# Mutating an antibody Fv against an actinomycete acyl carrier protein

The starting design is an antibody Fv, with a heavy chain (HC) and a light chain (LC), modelled on an acyl carrier protein from Actinomycetes. All structures and outcomes here come from computation, and none from experiment.

Target: MAQTEQEILAGLAEIINEETGLEPAEVQPEKSFTEDLDIDSLSMMTIVVNAEEKFDVRIPDDDVKNLSTVGDAVSYIKGAQG

Starting design: VH: EVKLEESGGGLVQPGGSMKLSCAASGFNFGLHYIDWVRQSPEKGLEWVAEITNKIKNLAIHYAESVKGRFTVSRDDSKSSVYLQMNSLRAEDTGIYYCSGNTWAYWGQGTLVTVSA VL: QVVLTQSPGIMSASPGEKVTITCSASSSVSSNYWFQQKPGTSPKLWIYSAFILASGVPARFRGSGSGTSYSLTISRMEAEDAATYYCQQDDEESYTFGGGTKLEIK

Predicted starting complex, target first:
């Protein structure tokens, strides 16, 4: 079932909060995972796995490297949902 | 630095055609959906159309007011989106913006005036 | 299509006043955005997910609401807050903006 960008963003913010402690309000579309949110590679892998499960999508490793900002991930997930 | 820049606006007669461009830089353009939004004093902001990404098979959605008259396309190699407008009407007059990244990025707009 | 009605269409507030702008939807919606626009500029994303302030938005702003009724509140009006505010909803394959509220400083 396809979700809105707002719903996907909210779900990602929850996942990131659970993994890193960052407040959901910090997780905004223009924020870089590494530069703005200080999310390391290990945390990013965990976030991706949890996002795949929550949103019922696949995010191959080659595509993960192209997800620099939160908005990149939102757009990817929105595109990948049935 | 993220940048969106619209171009191609101008004066056109009713029934005429015009093509707008939106050139982007500073973000992963090919992943993002891009929306066209127009603005007029009478109607304020009005969503026009959205083009999705390759993952969504480049699906396109239009507002009912423009369906059948407007066509959106994109060229990811040029980081650009286009709006072909045909059968233009006076109510299509307005400033046309492109927007992306969940409404976080907006261009400066390009003015389209449809007048006899 | 969802119709968004903003109220009021125009208002003035003195510095330090509390301001509330409302947005009513014709049917229940799943998301709500607010945009600020000053003359001669493009809209700026101001509030998303009904409650969350975009980057750089002052903490005196607050979004609230659910279902068919949403609000933008400024706890203490400042001169720089004078602008037009638009609410927006997305509904799967389409988007609708409210008619806007022009907020002026007294």
């Amino acid at each position: 079932m396809a979700q809105t960008e707002q719903e996907i963003l909210a779900g990602l913010a929850e996942i990131i909060n659970e993994e890193t402690g960052l407040e959901p309000a910090e997780v905004q579309p223009e924020k870089s995972f590494t530069e703005d949110l200080d999310i390391d590679s290990l945390s990013m892998m965990t976030i991706v796995v949890n996002a795949e499960e929550k949103f019922d999508v696949r995010i191959p490793d080659d595509d993960v490297k192209n997800l620099s900002t939160v908005g990149d991930a939102v757009s990817y997930i929105k595109g990948a949902q049935g | 630095e993220v940048k969106l820049e619209e171009s191609g606006g101008g004066l056109v007669q009713p029934g005429g055609s015009m093509k707008l461009s939106c050139a982007a830089s500073g973000f992963n353009f090919g992943l993002h959906y891009i929306d066209w939004v127009r603005q007029s004093p009478e109607k304020g902001l009005e969503w026009v159309a959205e083009i999705t990404n390759k993952i969504k098979n480049l699906a396109i959605h239009y507002a009912e007011s423009v369906k059948g008259r407007f066509t959106v396309s994109r060229d990811d190699s040029k980081s650009s989106v286009y709006l072909q407008m045909n059968s233009l009407r006076a109510e299509d007059t307005g400033i046309y913006y492109c927007s992306g990244n969940t409404w976080a990025y907006w261009g400066q707009g390009t003015l389209v005036t449809v007048s006899a | 299509q969802v119709v968004l009605t903003q109220s009021p269409g125009i208002m003035s507030a003195s510095p330090g006043e509390k301001v509330t702008i409302t947005c009513s939807a014709s049917s229940s919606v799943s998301s709500n955005y607010w945009f600020q626009q000053k003359p001669g500029t493009s809209p700026k994303l101001w509030i998303y997910s009904a409650f969350i302030l975009a980057s750089g938005v002052p903490a005196r702003f607050r979004g609230s609401g659910s279902g068919t009724s949403y609000s933008l509140t400024i706890s203490r009006m400042e001169a720089e807050d004078a602008a037009t505010y638009y609410c927006q909803q997305d509904d799967e394959e389409s988007y609708t903006f409210g008619g806007g509220t022009k907020l002026e400083i007294k």

Numbering is sequential along each chain. Binder residues carry HC or LC, and unlabelled residues belong to the target.

HC CDR-H1 and CDR-H2 lie along the target's C-terminal helix, from G71 to A80, while CDR-H3 reaches E5 and the loop residue P29. The LC gathers around Q6 in the first helix and follows the target from A25 to K31. Each design is compared with the parent sequence, the best one so far.

## HC Y33Q/N101V

HC Y33Q/N101V ranks far worse than the start. In the parent sequence, HC Y33 rests against K78 and hydrogen-bonds to the G79 backbone, while HC N101 packs against P29 and bonds to its backbone. The mutant cannot be placed reliably on the target, so its contacts are unknown, and the two mutations cannot be judged separately.

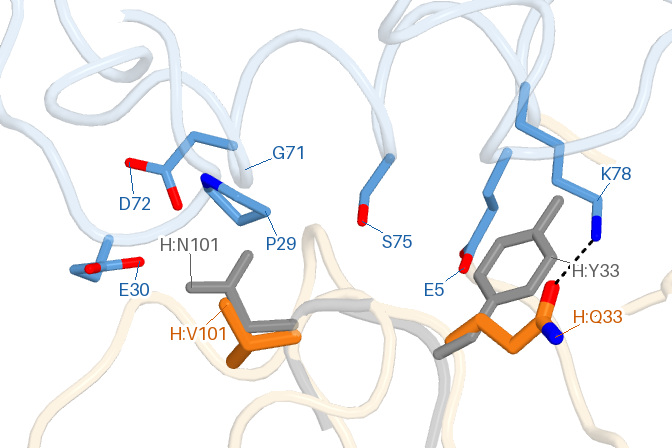
HC Y33Q/N101V near P29, S75 and K78, with old side chains in gray, new ones in orange and target residues in blue. Here and below, any dashes link polar atoms that lie close in one sampled model; only those that persist from model to model count as bonds in the text.

## HC Y33E

HC Y33E alone is a far poorer predicted binder, again without a trustworthy pose. Glutamate might seem a natural partner for K78, but both it and glutamine lack the flat ring that can lie along a lysine's hydrocarbon stem. That packing may be what the site needs.

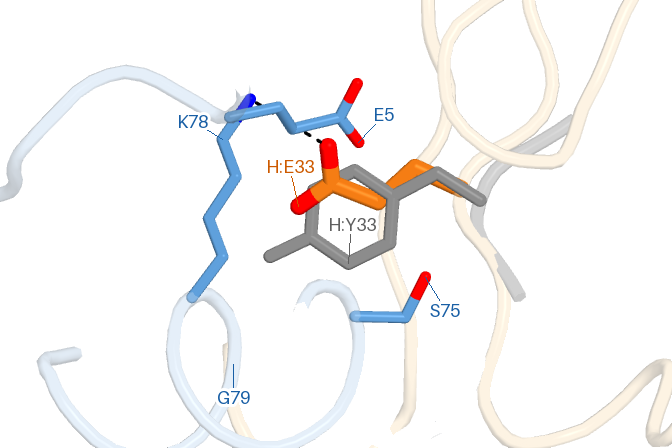
HC Y33E beside S75, K78 and G79.

## LC S49F

LC S49F underperforms in silico. The serine in CDR-L2 touches Q6 and hydrogen-bonds to it through its own backbone. Phenylalanine spreads over Q6, L9 and A10, but that bond disappears. The ring may keep the loop from sitting close to the helix.

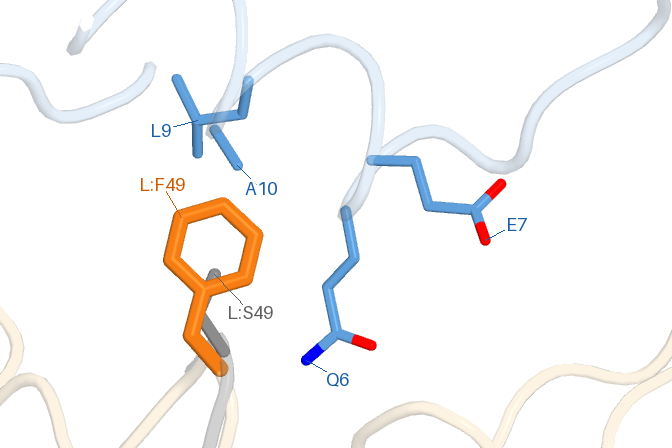
LC S49F beside Q6, L9 and A10.

## HC N101D/LC S30T

HC N101D/LC S30T ranks worse. The aspartate loses the asparagine's hold on P29 and only grazes P29, E30 and G71. LC T30 stays as peripheral to T4, Q6 and E7 as the serine was. Neither mutation is isolated, but aspartate cannot donate a side-chain hydrogen bond and brings negative charge near E30, making it the likelier cause.

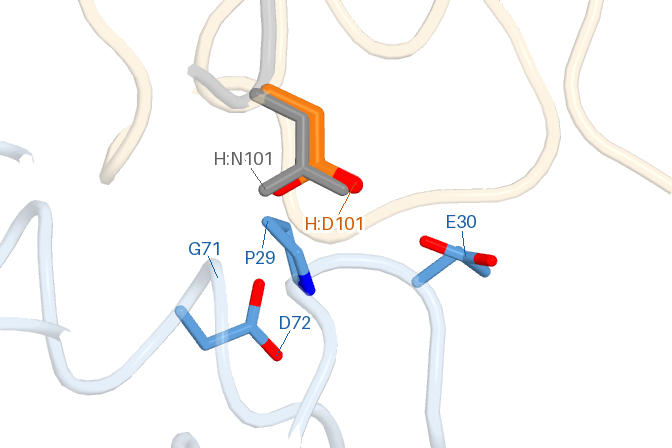
HC N101D near P29, E30 and G71.

## HC N28R/N53S

HC N28R/N53S underperforms by a wide margin in silico. The two asparagines hydrogen-bond to the target backbone, HC N28 at N66 and HC N53 at S75. Such bonds depend on reach, and arginine is much longer while serine is shorter. With no dependable model of the complex, either or both could be responsible.

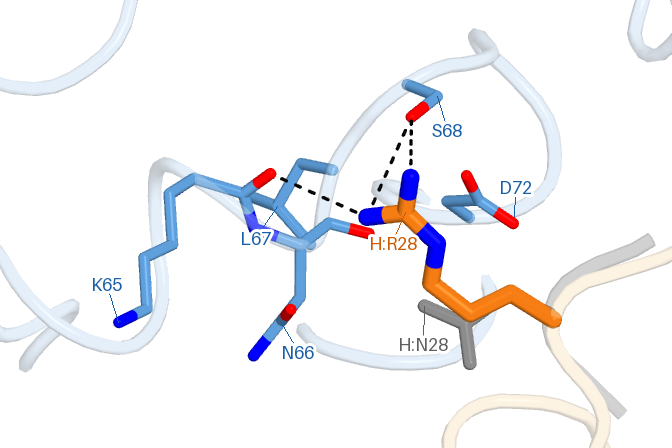
HC N28R near N66, L67 and D72.

## HC A104F

HC A104F is a better predicted binder and becomes the parent sequence. Alanine hardly reaches P29 and E30, whereas phenylalanine packs against both. Aromatic rings sit well against proline, which probably explains the gain.

Elsewhere, LC Y33 gains a hydrogen bond to Q6, and HC E50 is no longer close to the like-charged E5. HC T102 loses contact with P29, and HC Y33 loses its bond to G79.

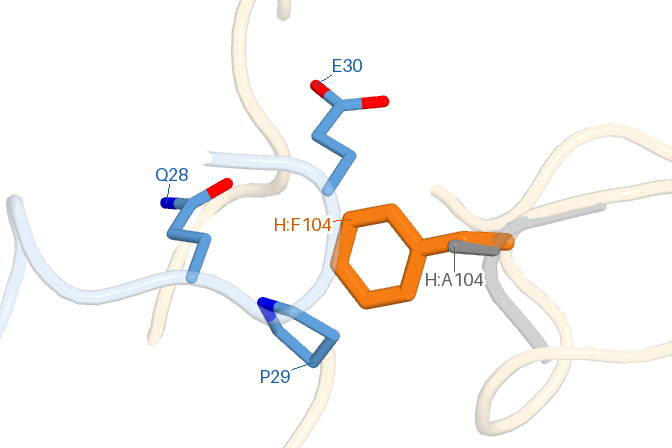
HC A104F beside Q28, P29 and E30.

## LC D90E

LC D90E ranks about level with the parent sequence and is not kept. The aspartate has no stable target contact in this background, while the longer glutamate reaches T4 and forms a salt bridge with K78. The HC Y33 bond to G79 returns, but so does the closeness of HC E50 to E5, which may offset the gains.

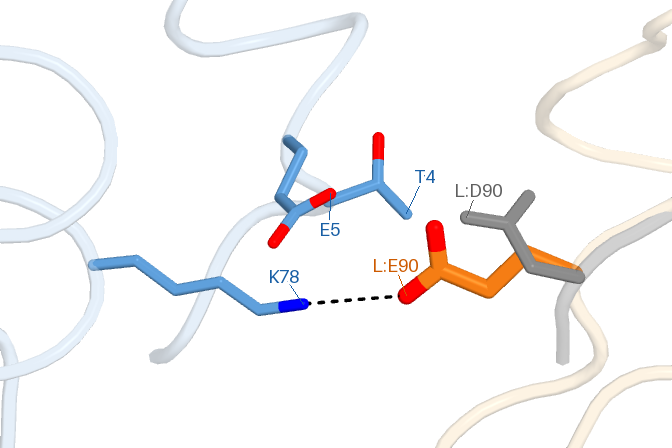
LC D90E near T4, E5 and K78.

## LC E92L

LC E92L outperforms the parent sequence in silico and is carried forward with HC A104F. The glutamate in CDR-L3 makes no lasting contact, but leucine lies against Q3 and T4. Replacing an unpaired charge with a nonpolar side chain plausibly lets the loop settle on the target's N-terminus. Consistent with this, LC S31 now hydrogen-bonds to T4 and LC D90 touches it. HC Y33 also regains its bond to G79.

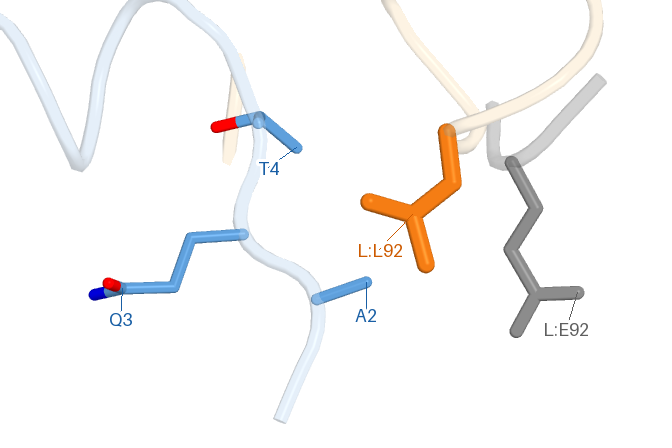
LC E92L beside A2, Q3 and T4.

## HC N101S

With HC N101S, the design ranks worse. Serine exchanges the asparagine's packing on P29 for a hydrogen bond to S75, and LC I52 loses contact with A25. Both serine and aspartate give up close contact with P29, suggesting that this packing is worth more than the new bond.

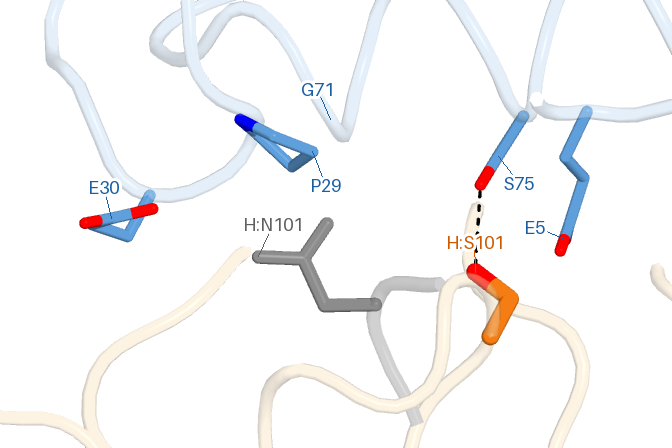
HC N101S near P29, G71 and S75.

## HC I55L/N101D

HC I55L/N101D is a poorer predicted binder. Isoleucine covers Y76, G79 and A80 at the end of the helix, and leucine keeps Y76 and G79 but misses A80. The aspartate again only brushes P29, E30 and G71. Nearby contacts rearrange, and the hydrogen bonds from HC Y33 to G79 and LC Y48 to Q28 are lost. Both designs containing HC N101D fall behind, but the leucine's share remains unknown.

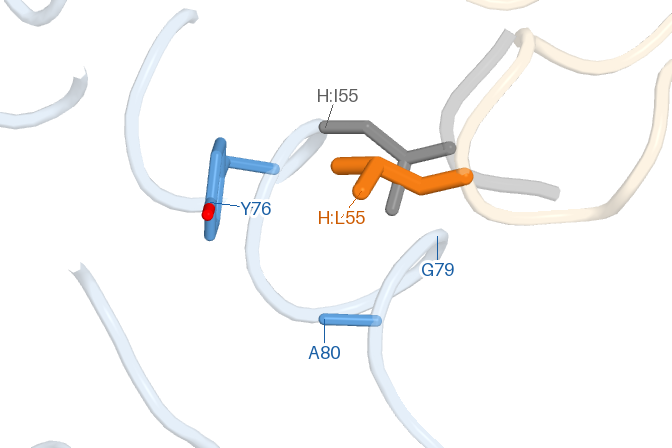
HC I55L beside Y76, G79 and A80.

## HC K56N

HC K56N leaves the ranking essentially unchanged, so the lysine stays. Both residues pack against G79, and the backbone hydrogen bond simply moves from Q81 to G79. A positive charge appears unnecessary here.

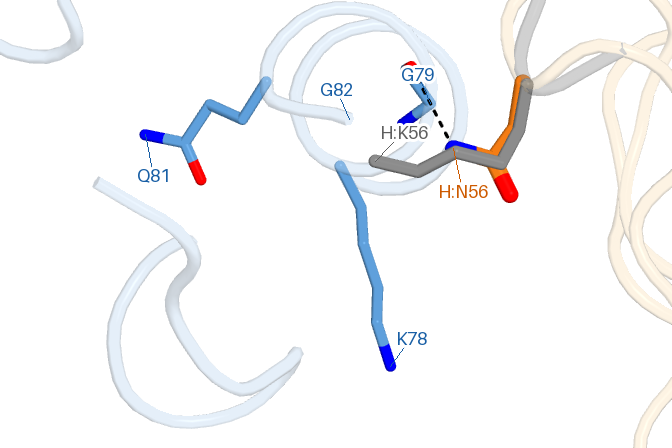
HC K56N near K78, G79 and Q81.

## HC Y105R/LC Y95L

HC Y105R/LC Y95L underperforms in silico. The arginine forms a salt bridge with E30, which the tyrosine only skimmed. LC L95 loses the light contact its tyrosine had with E5 and K78, and both LC S31 and LC D90 let go of T4. An exposed salt bridge may be too little compensation for loosening the N-terminal contacts, though the mutations are not tested apart.

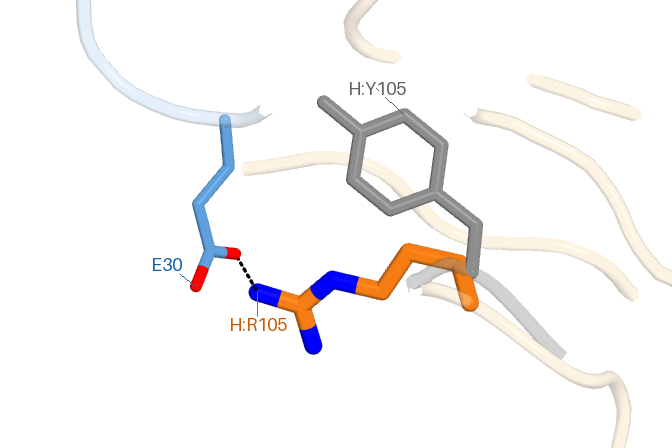
HC Y105R beside E30.

## LC S31Y/Y48S

LC S31Y/Y48S ranks worse. At LC position 31, tyrosine keeps contact with Q6 and adds E7, but forfeits the serine's hydrogen bond to T4. At framework position 48, serine only grazes Q6 and L9, where the tyrosine packed against L9 and Q28 and hydrogen-bonded to Q28. HC F104 also comes off P29. These losses could explain the result, and a new bond from LC S55 to E30 does not rescue it.

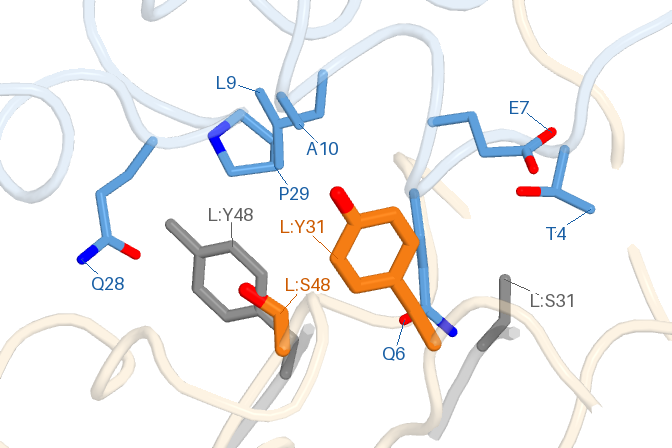
LC S31Y/Y48S near T4, Q6, E7, L9 and Q28.

## HC T102L/LC D90E

HC T102L/LC D90E is a better predicted binder and becomes the parent sequence. Threonine touches only E5, whereas leucine also reaches L9, P29 and V74, a nonpolar patch well suited to it.

LC E90 keeps the aspartate's contact with T4 and remains near the negative E5. It adds packing on E5, hydrogen bonds to the E5 and Q6 backbone, and a salt bridge with K78. LC Y95 also gains a bond to E5. The earlier neutral result for LC D90E points toward the leucine, but that parent sequence lacked LC L92, so the credit cannot be cleanly divided.

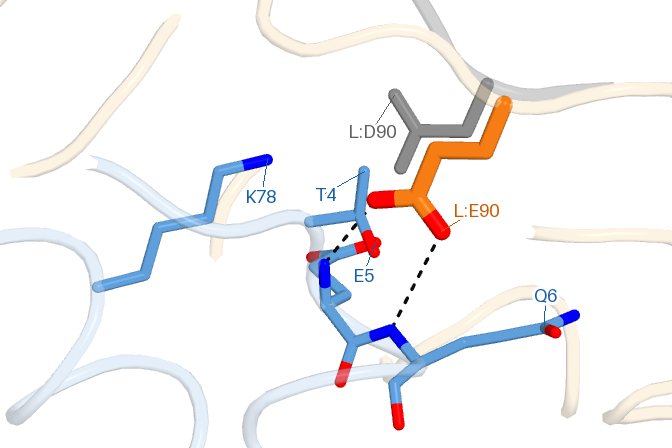
LC D90E near T4, E5, Q6 and K78.

## HC K56N

On this parent sequence, HC K56N ranks about the same and is not retained. Asparagine stays against G79 without replacing the lysine's bond to Q81. LC E90 loses its salt bridge, while HC F104 gains contact with Q28 and LC S49 with Q6. These shifts seem to balance.

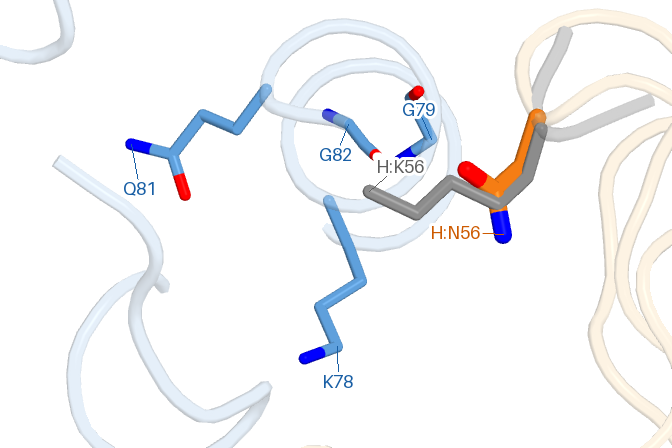
HC K56N near G79, Q81 and G82.

## LC S30Q

LC S30Q performs on a par with the parent sequence in silico and is set aside. The serine, which by now hydrogen-bonds to E7, gives way to a glutamine resting against T4. One modest contact apparently substitutes for another.

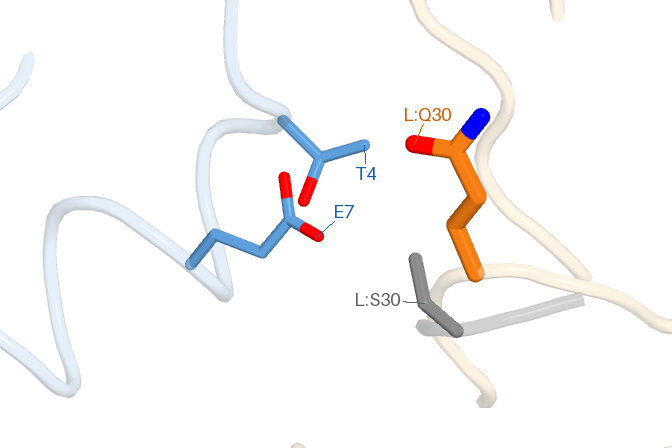
LC S30Q near T4 and E7.

## The final design

The best design combines HC T102L/A104F with LC D90E/E92L, all in the third CDR loops. It ranks far better than the start, and its interface is predicted with confidence.

Final design: VH: EVKLEESGGGLVQPGGSMKLSCAASGFNFGLHYIDWVRQSPEKGLEWVAEITNKIKNLAIHYAESVKGRFTVSRDDSKSSVYLQMNSLRAEDTGIYYCSGNLWFYWGQGTLVTVSA VL: QVVLTQSPGIMSASPGEKVTITCSASSSVSSNYWFQQKPGTSPKLWIYSAFILASGVPARFRGSGSGTSYSLTISRMEAEDAATYYCQQEDLESYTFGGGTKLEIK

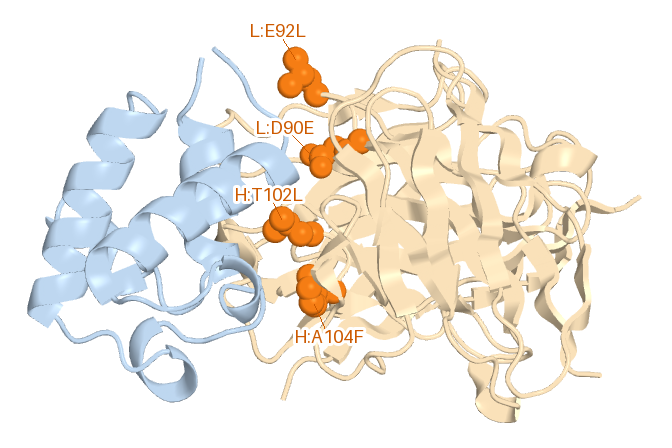
The final complex, with the target in pale blue, the binder in pale orange and side chains that differ from the start as orange spheres.

## What this target wants from a binder

The predictions favor nonpolar side chains where the starting CDR3 loops make little contact. An aromatic ring at HC 104 suits P29 and E30, and leucine at LC 92 suits the N-terminus around Q3 and T4. Leucine at HC 102, against L9, P29 and V74, is favored together with glutamate at LC 90, which reaches K78 and the backbone of the first helix.

They also favor keeping the HC Y33 ring against K78, HC N101 against P29 and a small residue at LC 49 beside Q6. Evidence from paired mutations supports, less firmly, retaining the backbone-bonding HC N28 and N53, the packing of HC I55 and LC Y48, and the polar contacts of LC S31 and Y95. HC 56 and LC 30 tolerate the amide side chains tried.

The models argue against glutamate at HC 33, serine and probably aspartate at HC 101, and a bulky ring at LC 49. Nor do they reward salt bridges for their own sake: close packing that preserves the surrounding contacts is the more consistent route to better predicted binding.